Minibinder variants against a Terrabacteria polyketide cyclase

Target, a polyketide cyclase from the Terrabacteria group: MTSARRGEVTLHMDAPPQKIWEVLADVERMGEWSPECYRVRWLGGAGSPAKVGARFKGSNRWRWMRWSMTCEVMTADPGRELSWVTIRGGKPIVRWTYRLQPANGGTDVTESFEALRWPLDVRVAEDYLMRGRNEQRARAMRTTLERIRAAVESA

Starting binder, 72 residues: DLDEARKDVKYWIAFLEVFSKMVGKEEEYNPKIDYLKKAAAMSPDEFKEALKKIDVDDLFDSMAELTDEIEQ

The predicted pose of the binder on its target:
Amino acid sequence: MTSARRGEVTLHMDAPPQKIWEVLADVERMGEWSPECYRVRWLGGAGSPAKVGARFKGSNRWRWMRWSMTCEVMTADPGRELSWVTIRGGKPIVRWTYRLQPANGGTDVTESFEALRWPLDVRVAEDYLMRGRNEQRARAMRTTLERIRAAVESA
Amino acid sequence: DLDEARKDVKYWIAFLEVFSKMVGKEEEYNPKIDYLKKAAAMSPDEFKEALKKIDVDDLFDSMAELTDEIEQ
Repeated sequence: MTSARRGEVTLHMDAPPQKIWEVLADVERMGEWSPECYRVRWLGGAGSPAKVGARFKGSNRWRWMRWSMTCEVMTADPGRELSWVTIRGGKPIVRWTYRLQPANGGTDVTESFEALRWPLDVRVAEDYLMRGRNEQRARAMRTTLERIRAAVESA
Repeated sequence: DLDEARKDVKYWIAFLEVFSKMVGKEEEYNPKIDYLKKAAAMSPDEFKEALKKIDVDDLFDSMAELTDEIEQ
């Protein structure tokens, strides 16, 4: 069984790019959107909106398992892009990116991930200990975008 | 459901016992495995509460560090 090294989901939202970006840049709200992440908090006195170099800690749950990750914001380009890396063992291992593209009177929002390293903990988790999570990743990513869409279109 | 979660935890225990021997890290992994064994032996109500507190970060941090050793 092989792990996916990258993936993306795109969803159209009837909202301006800046409005969507401001929701995304308030990363402590990620628990409202993500089916796996239940809490995010800024580290080191950082706060919303996200800015490059700021770190935050995400707390995640899948089935009975809980884990946390430290993340560092890599891009924070209002209305265009927000990205961060997850850090494990002092090293970036995955990059998460939200890209915003004006389209048809609204915004096409792409959520993507890219593995920067494939360390043993990731290989063991995906292939042995957290079997089934890979098949659900695209669905979880789409759910996140759908919940963000609902929030920005109803406000 | 709790029964499926207990089966998963028991699967983790069996896997980690073999894994720790294969990578030569029994001394480091045995305390982690023992914690999981205690949780898996609890009554349903106690196990339900233990599941909320199980944090596998320490286990995954150990495996990430092993990756660094291998890549050196």

The target site combined a loop and strand running from Arg63 to Ser68, a nearby Arg88, and a mostly helical, largely hydrophobic stretch from Pro119 to Arg131. The starting binder approached it mainly through helices 1 and 4. All structures and binding effects here were computed, not measured, and may be mistaken. Each mutant was compared with the parent sequence, meaning the best design up to that point.

1. Carrying I54Q/M63A/T67M, the modelled complex appeared far less stable than with the parent sequence. Binder Ile54 had rested on target Trp64, binder Met63 on target Asp121 and Val124, and binder Thr67 had hydrogen-bonded to the target's Leu120 backbone. No reliable pose emerged. Lost packing and the lost hydroxyl were both plausible causes.

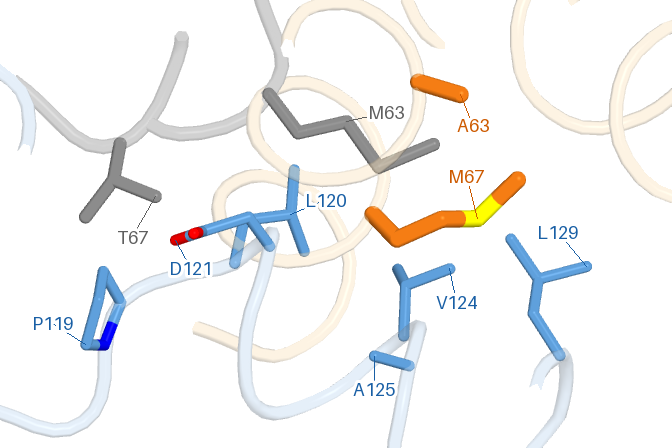
T67M and M63A overlaid on the parent pose, with old side chains gray, new ones orange, and target residues, including Leu120, Asp121 and Val124, blue. These views use one predicted model apiece and draw its polar contacts as dashes; only those that persist from model to model count as bonds in the text.

2. Introduced into the binder, D8K/L59Q severely compromised predicted affinity. Binder Asp8 had formed a salt bridge with target Arg63, while Leu59 only grazed target Leu129. The mutant could not be placed with confidence. Lysine facing arginine suggested repulsion, although the effect of Gln59 could not be separated.

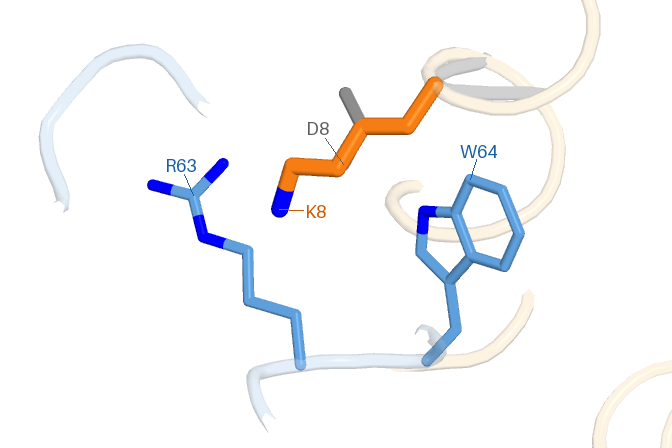
D8K overlaid on the parent pose beside target Arg63 and Trp64.

3. For the V56L/F60I mutant, computed affinity stayed about level. Where Val56 had made little contact, Leu56 lay against target Met65 and formed a backbone hydrogen bond with target Arg66. Binder position 60 traded target Ala125 and Met130 for Trp67 and Arg88. Losses elsewhere, including binder Trp12's hydrogen bond, may have offset the gains. The parent sequence was kept.

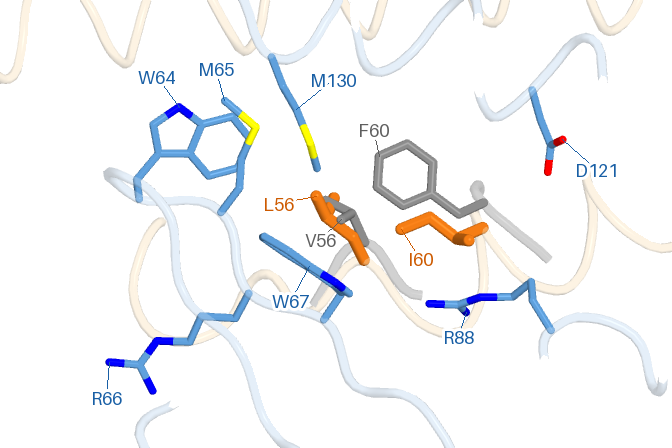
F60I and V56L with target Met65, Arg66, Trp67, Arg88 and Met130.

4. The W12I/D68E mutant lost predicted affinity. Binder Trp12 had spanned target Trp64, Met65 and Leu129 and hydrogen-bonded to the Leu129 backbone, whereas binder Asp68 was peripheral. The new pose was uncertain, but removal of the indole seemed the likelier cause.

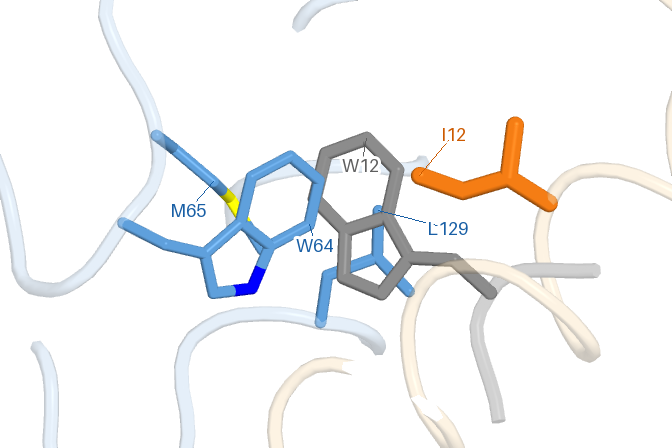
W12I with target Trp64, Met65 and Leu129.

5. With D57N, the modelled complex appeared more stable. Asn57 kept the packing against target Trp67 and the hydrogen bond to the target's Ser68 backbone, but gave up aspartate's other Ser68 contacts. Binder Tyr11 and Asp55 gained hydrogen bonds to the target backbone, while some packing on target Leu120 and Val124 disappeared. The benefit may therefore have been indirect. This mutant became the parent sequence.

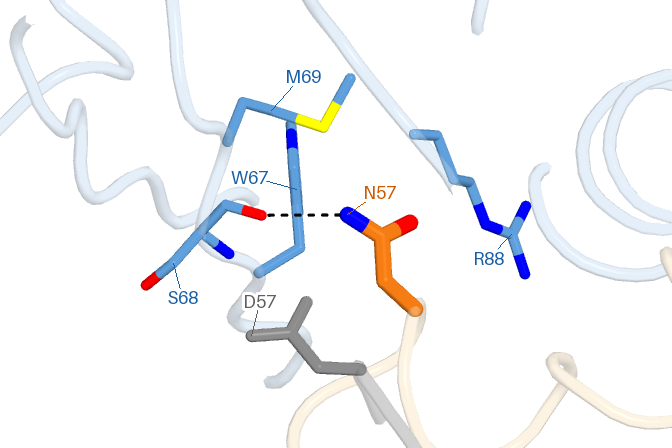
D57N with target Trp67, Ser68 and Arg88.

6. Introducing L51M/E71G compromised predicted affinity. Met51 contacted target Trp64 as leucine had, and position 71 had no lasting contact either way. Binder Lys52 came close to the like-charged target Arg66, and binder Phe15 left target Tyr128. These changes, or glycine's poor helix propensity, could have contributed.

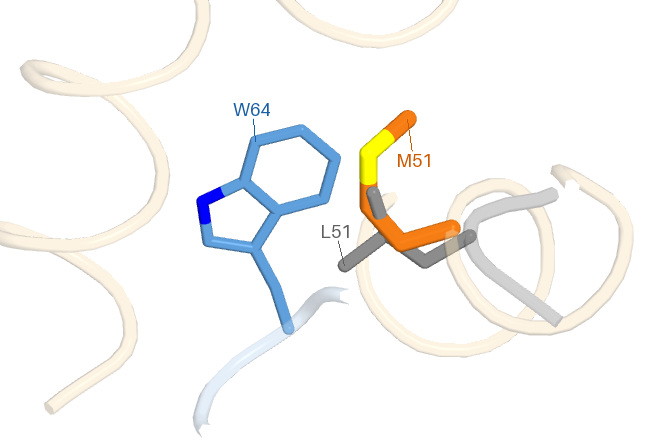
L51M beside target Trp64.

7. For Y11S/D55K/L66P, computed affinity fell. Binder Tyr11 had engaged target Tyr128, Leu129 and Arg131, and binder Asp55 target Trp67 and Ser68. Their replacements scarcely reached the target. Pro66 made no steady contact but may have distorted helix 4. The pose shifted, and binder Asp61 lost its salt bridge to target Arg88.

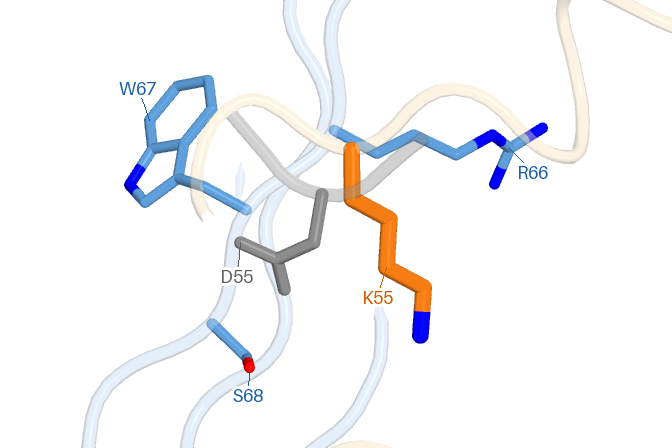
D55K with target Arg66, Trp67 and Ser68.

8. The Y11E/F60H mutant suffered a large loss of predicted affinity. Binder Tyr11 and Phe60 had both leaned on target Leu129, with Phe60 also covering target Ala125. No dependable pose remained. More polar side chains probably suited this hydrophobic patch poorly, though neither mutation was tested alone.

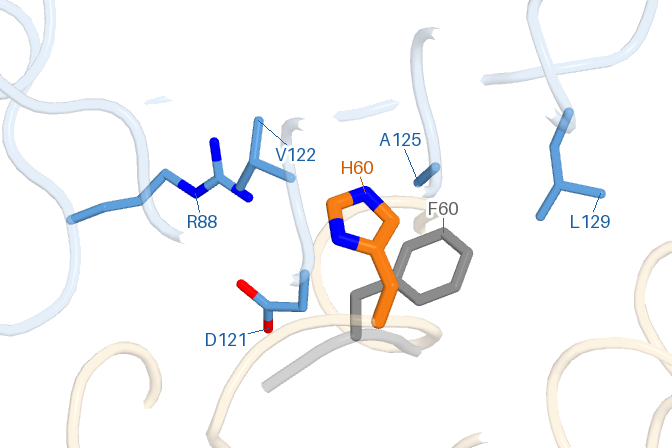
F60H with target Arg88, Asp121, Ala125 and Leu129.

9. Carrying W12M alone, the modelled complex appeared far less stable, and its geometry was unresolved. Methionine is hydrophobic but offers neither the broad ring that had met target Trp64, Met65 and Leu129 nor a donor for the Leu129 backbone. Either deficit could explain the drop.

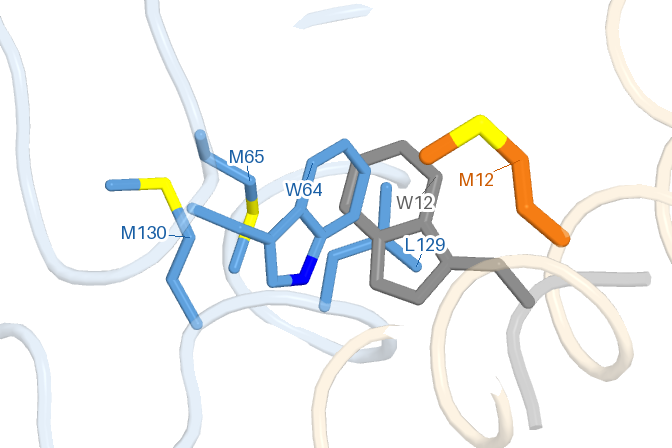
W12M with target Trp64, Met65, Leu129 and Met130.

10. Introduced together, Y11N/W12F/D45E sharply reduced predicted affinity. The mutations replaced two neighbouring binder rings that had touched target Leu129, while Asp45 had made no stable contact. No trustworthy pose was obtained. Keeping an aromatic residue at position 12 was not enough in this combination.

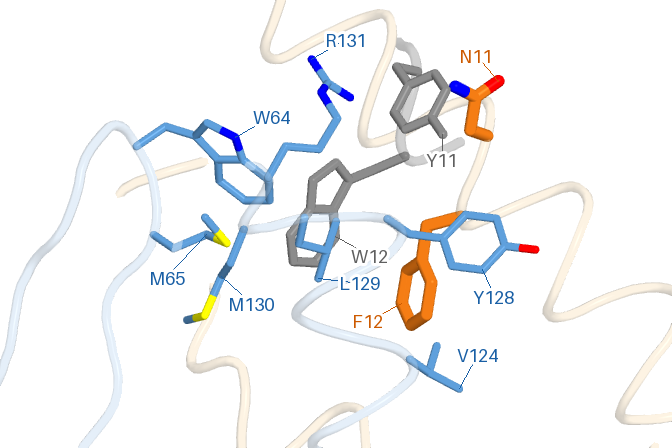
W12F and Y11N with target Trp64, Tyr128, Leu129 and Arg131.

11. For D8N/D61N, computed affinity fell steeply. Binder Asp8 and Asp61 had paired with target Arg63 and Arg88, respectively, and the mutant had no well-defined placement. Since the amides preserved size while removing charge, the result suggested that at least one salt bridge mattered.

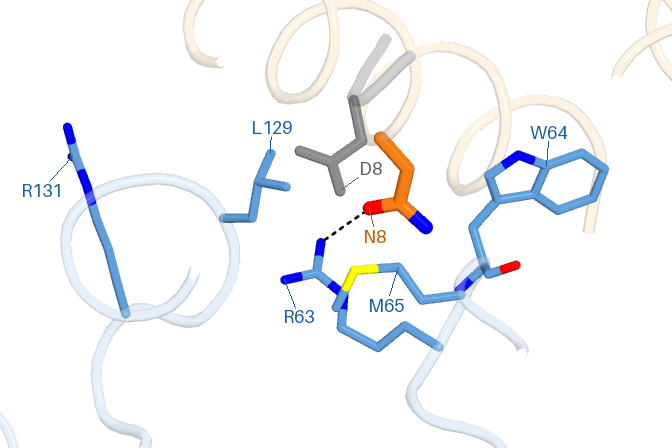
D8N with target Arg63, Trp64 and Arg131.

12. The W12L mutant lost much of its predicted affinity and could not be positioned reliably. Like methionine, leucine apparently could not replace the indole's packing and hydrogen bonding between target Trp64 and Leu129. Hydrophobicity alone seemed insufficient there.

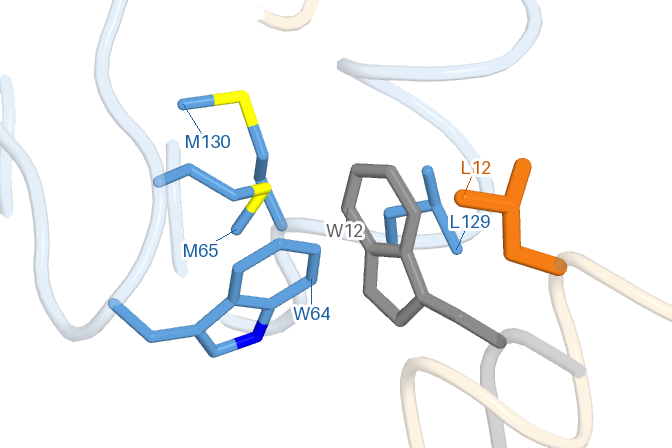
W12L with target Trp64, Met65, Leu129 and Met130.

13. Carrying Y11F/F15I/N57D, the modelled complex appeared far more stable. Phe11 packed against target Tyr128 and Leu129 without tyrosine's hydrogen bond. Ile15 met target Val124 instead of those two residues, and the restored Asp57 retained asparagine's contacts. The pose shifted: binder Glu4 paired with target Arg63, while binder Val56 and Phe60 reached target Trp64 and Trp67, respectively. Binder Trp12 lost its hydrogen bond and its packing on target Trp64 and Met65. The smaller residue 15 may have allowed this reseating, but it was not tested alone. All three mutations were carried forward.

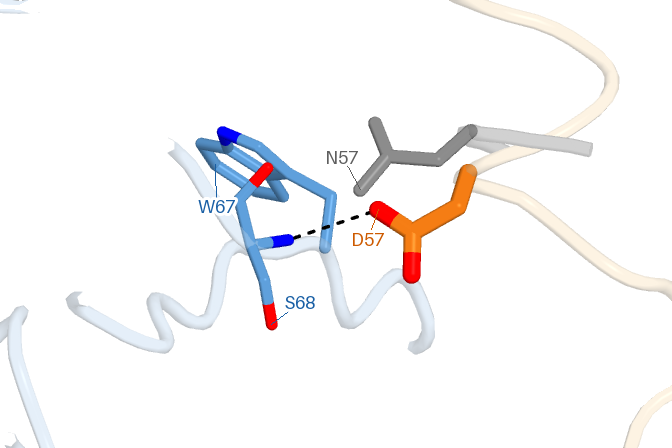
N57D near target Trp67 and Ser68, with the previous binder overlaid on the new pose.

14. Introducing L51Y severely compromised predicted affinity. Tyr51 kept leucine's packing on target Trp64 and added a hydrogen bond to its backbone, but binder Asp8 lost its interactions with target Arg63 and Trp64. The bulkier ring probably disturbed an arrangement worth more than the added bond.

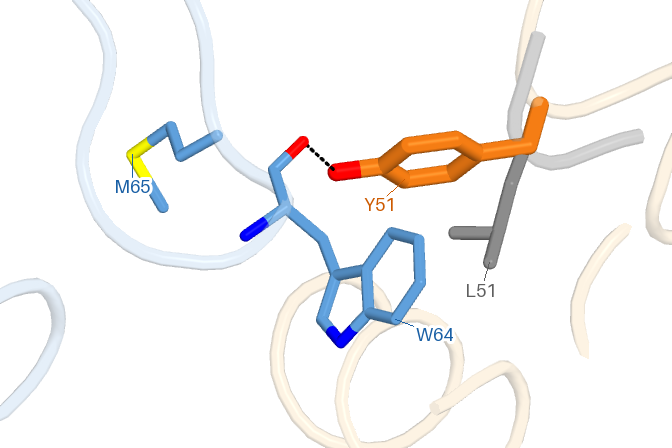
L51Y with target Trp64 and Met65.

15. For F11Y/M63L, computed affinity rose. Binder Tyr11 stayed on target Tyr128 and exchanged target Leu129 for Arg131, which also gained salt bridges from binder Glu4 and Asp8. Binder Leu63 covered target Asp121 and Val124 as methionine had. The new charge network offered one explanation, though leucine's fit could also have helped. This mutant became the parent sequence.

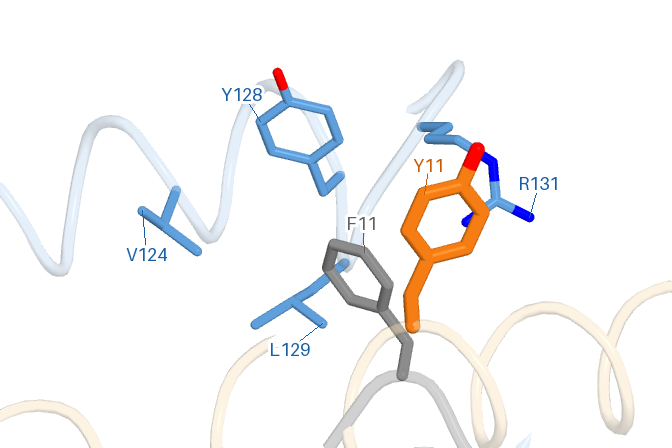
F11Y with target Tyr128, Leu129 and Arg131.

16. The D57L/E71I mutant lost a great deal of predicted affinity. Leu57 still touched target Trp67 but could not reproduce the hydrogen bond to the target's Ser68 backbone. Binder Glu71 had by now packed against target Leu120 and bonded to its backbone, and Ile71 did neither. Helix 4 had apparently lost a polar anchor at each end.

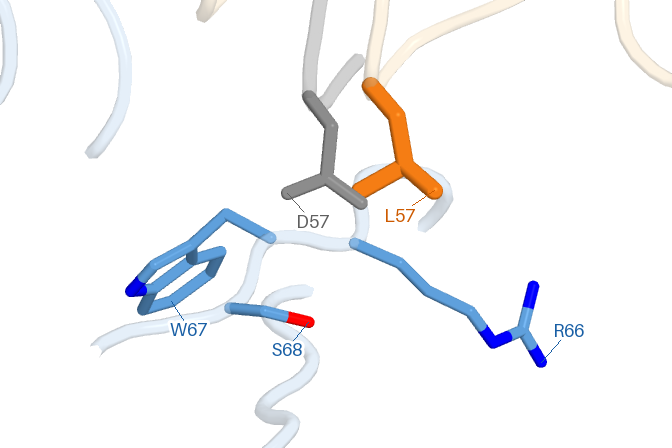
D57L with target Arg66, Trp67 and Ser68.

The best design overall was mutant 15: DLDEARKDVKYWIAILEVFSKMVGKEEEYNPKIDYLKKAAAMSPDEFKEALKKIDVDDLFDSLAELTDEIEQ

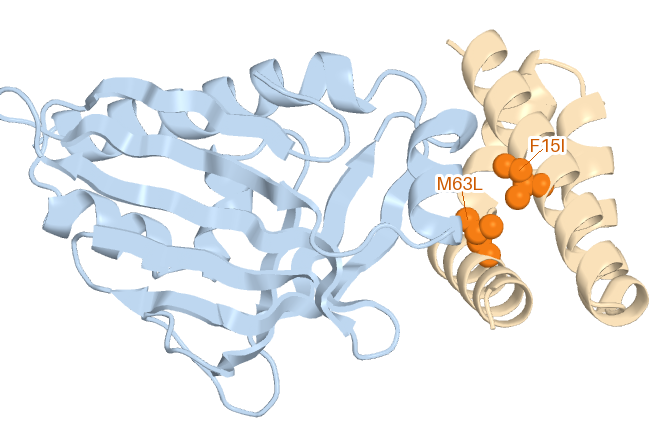
The final complex, with the target pale blue, the binder pale orange, and side chains that differ from the start as orange spheres.

Because positions 11 and 57 had reverted, this design differed from the start only by F15I/M63L, yet its predicted binding was far better.

The predictions favored hydrophobic cover for two target patches. Binder Ala5, Val9, Leu51, Ile54 and Val56 surrounded target Trp64, with binder Phe60 on nearby target Trp67. Binder Tyr11, Trp12, Phe19 and the aliphatic Ile15 and Leu63 lined the target helix from Leu120 to Leu129. Around these patches, the models favored acidic binder residues 4 and 8 facing target Arg63 and Arg131, and hydrogen-bonding side chains at binder positions 57 (Asp or Asn) and 71 (Glu) facing the target backbone.

The predictions argued against an aliphatic replacement for binder Trp12, at least in the earlier pose, and against tyrosine at position 51. On the less direct evidence of combined mutations, they also disfavored removing the charge at position 8, making hydrophobic contacts polar, and making the polar anchors hydrophobic.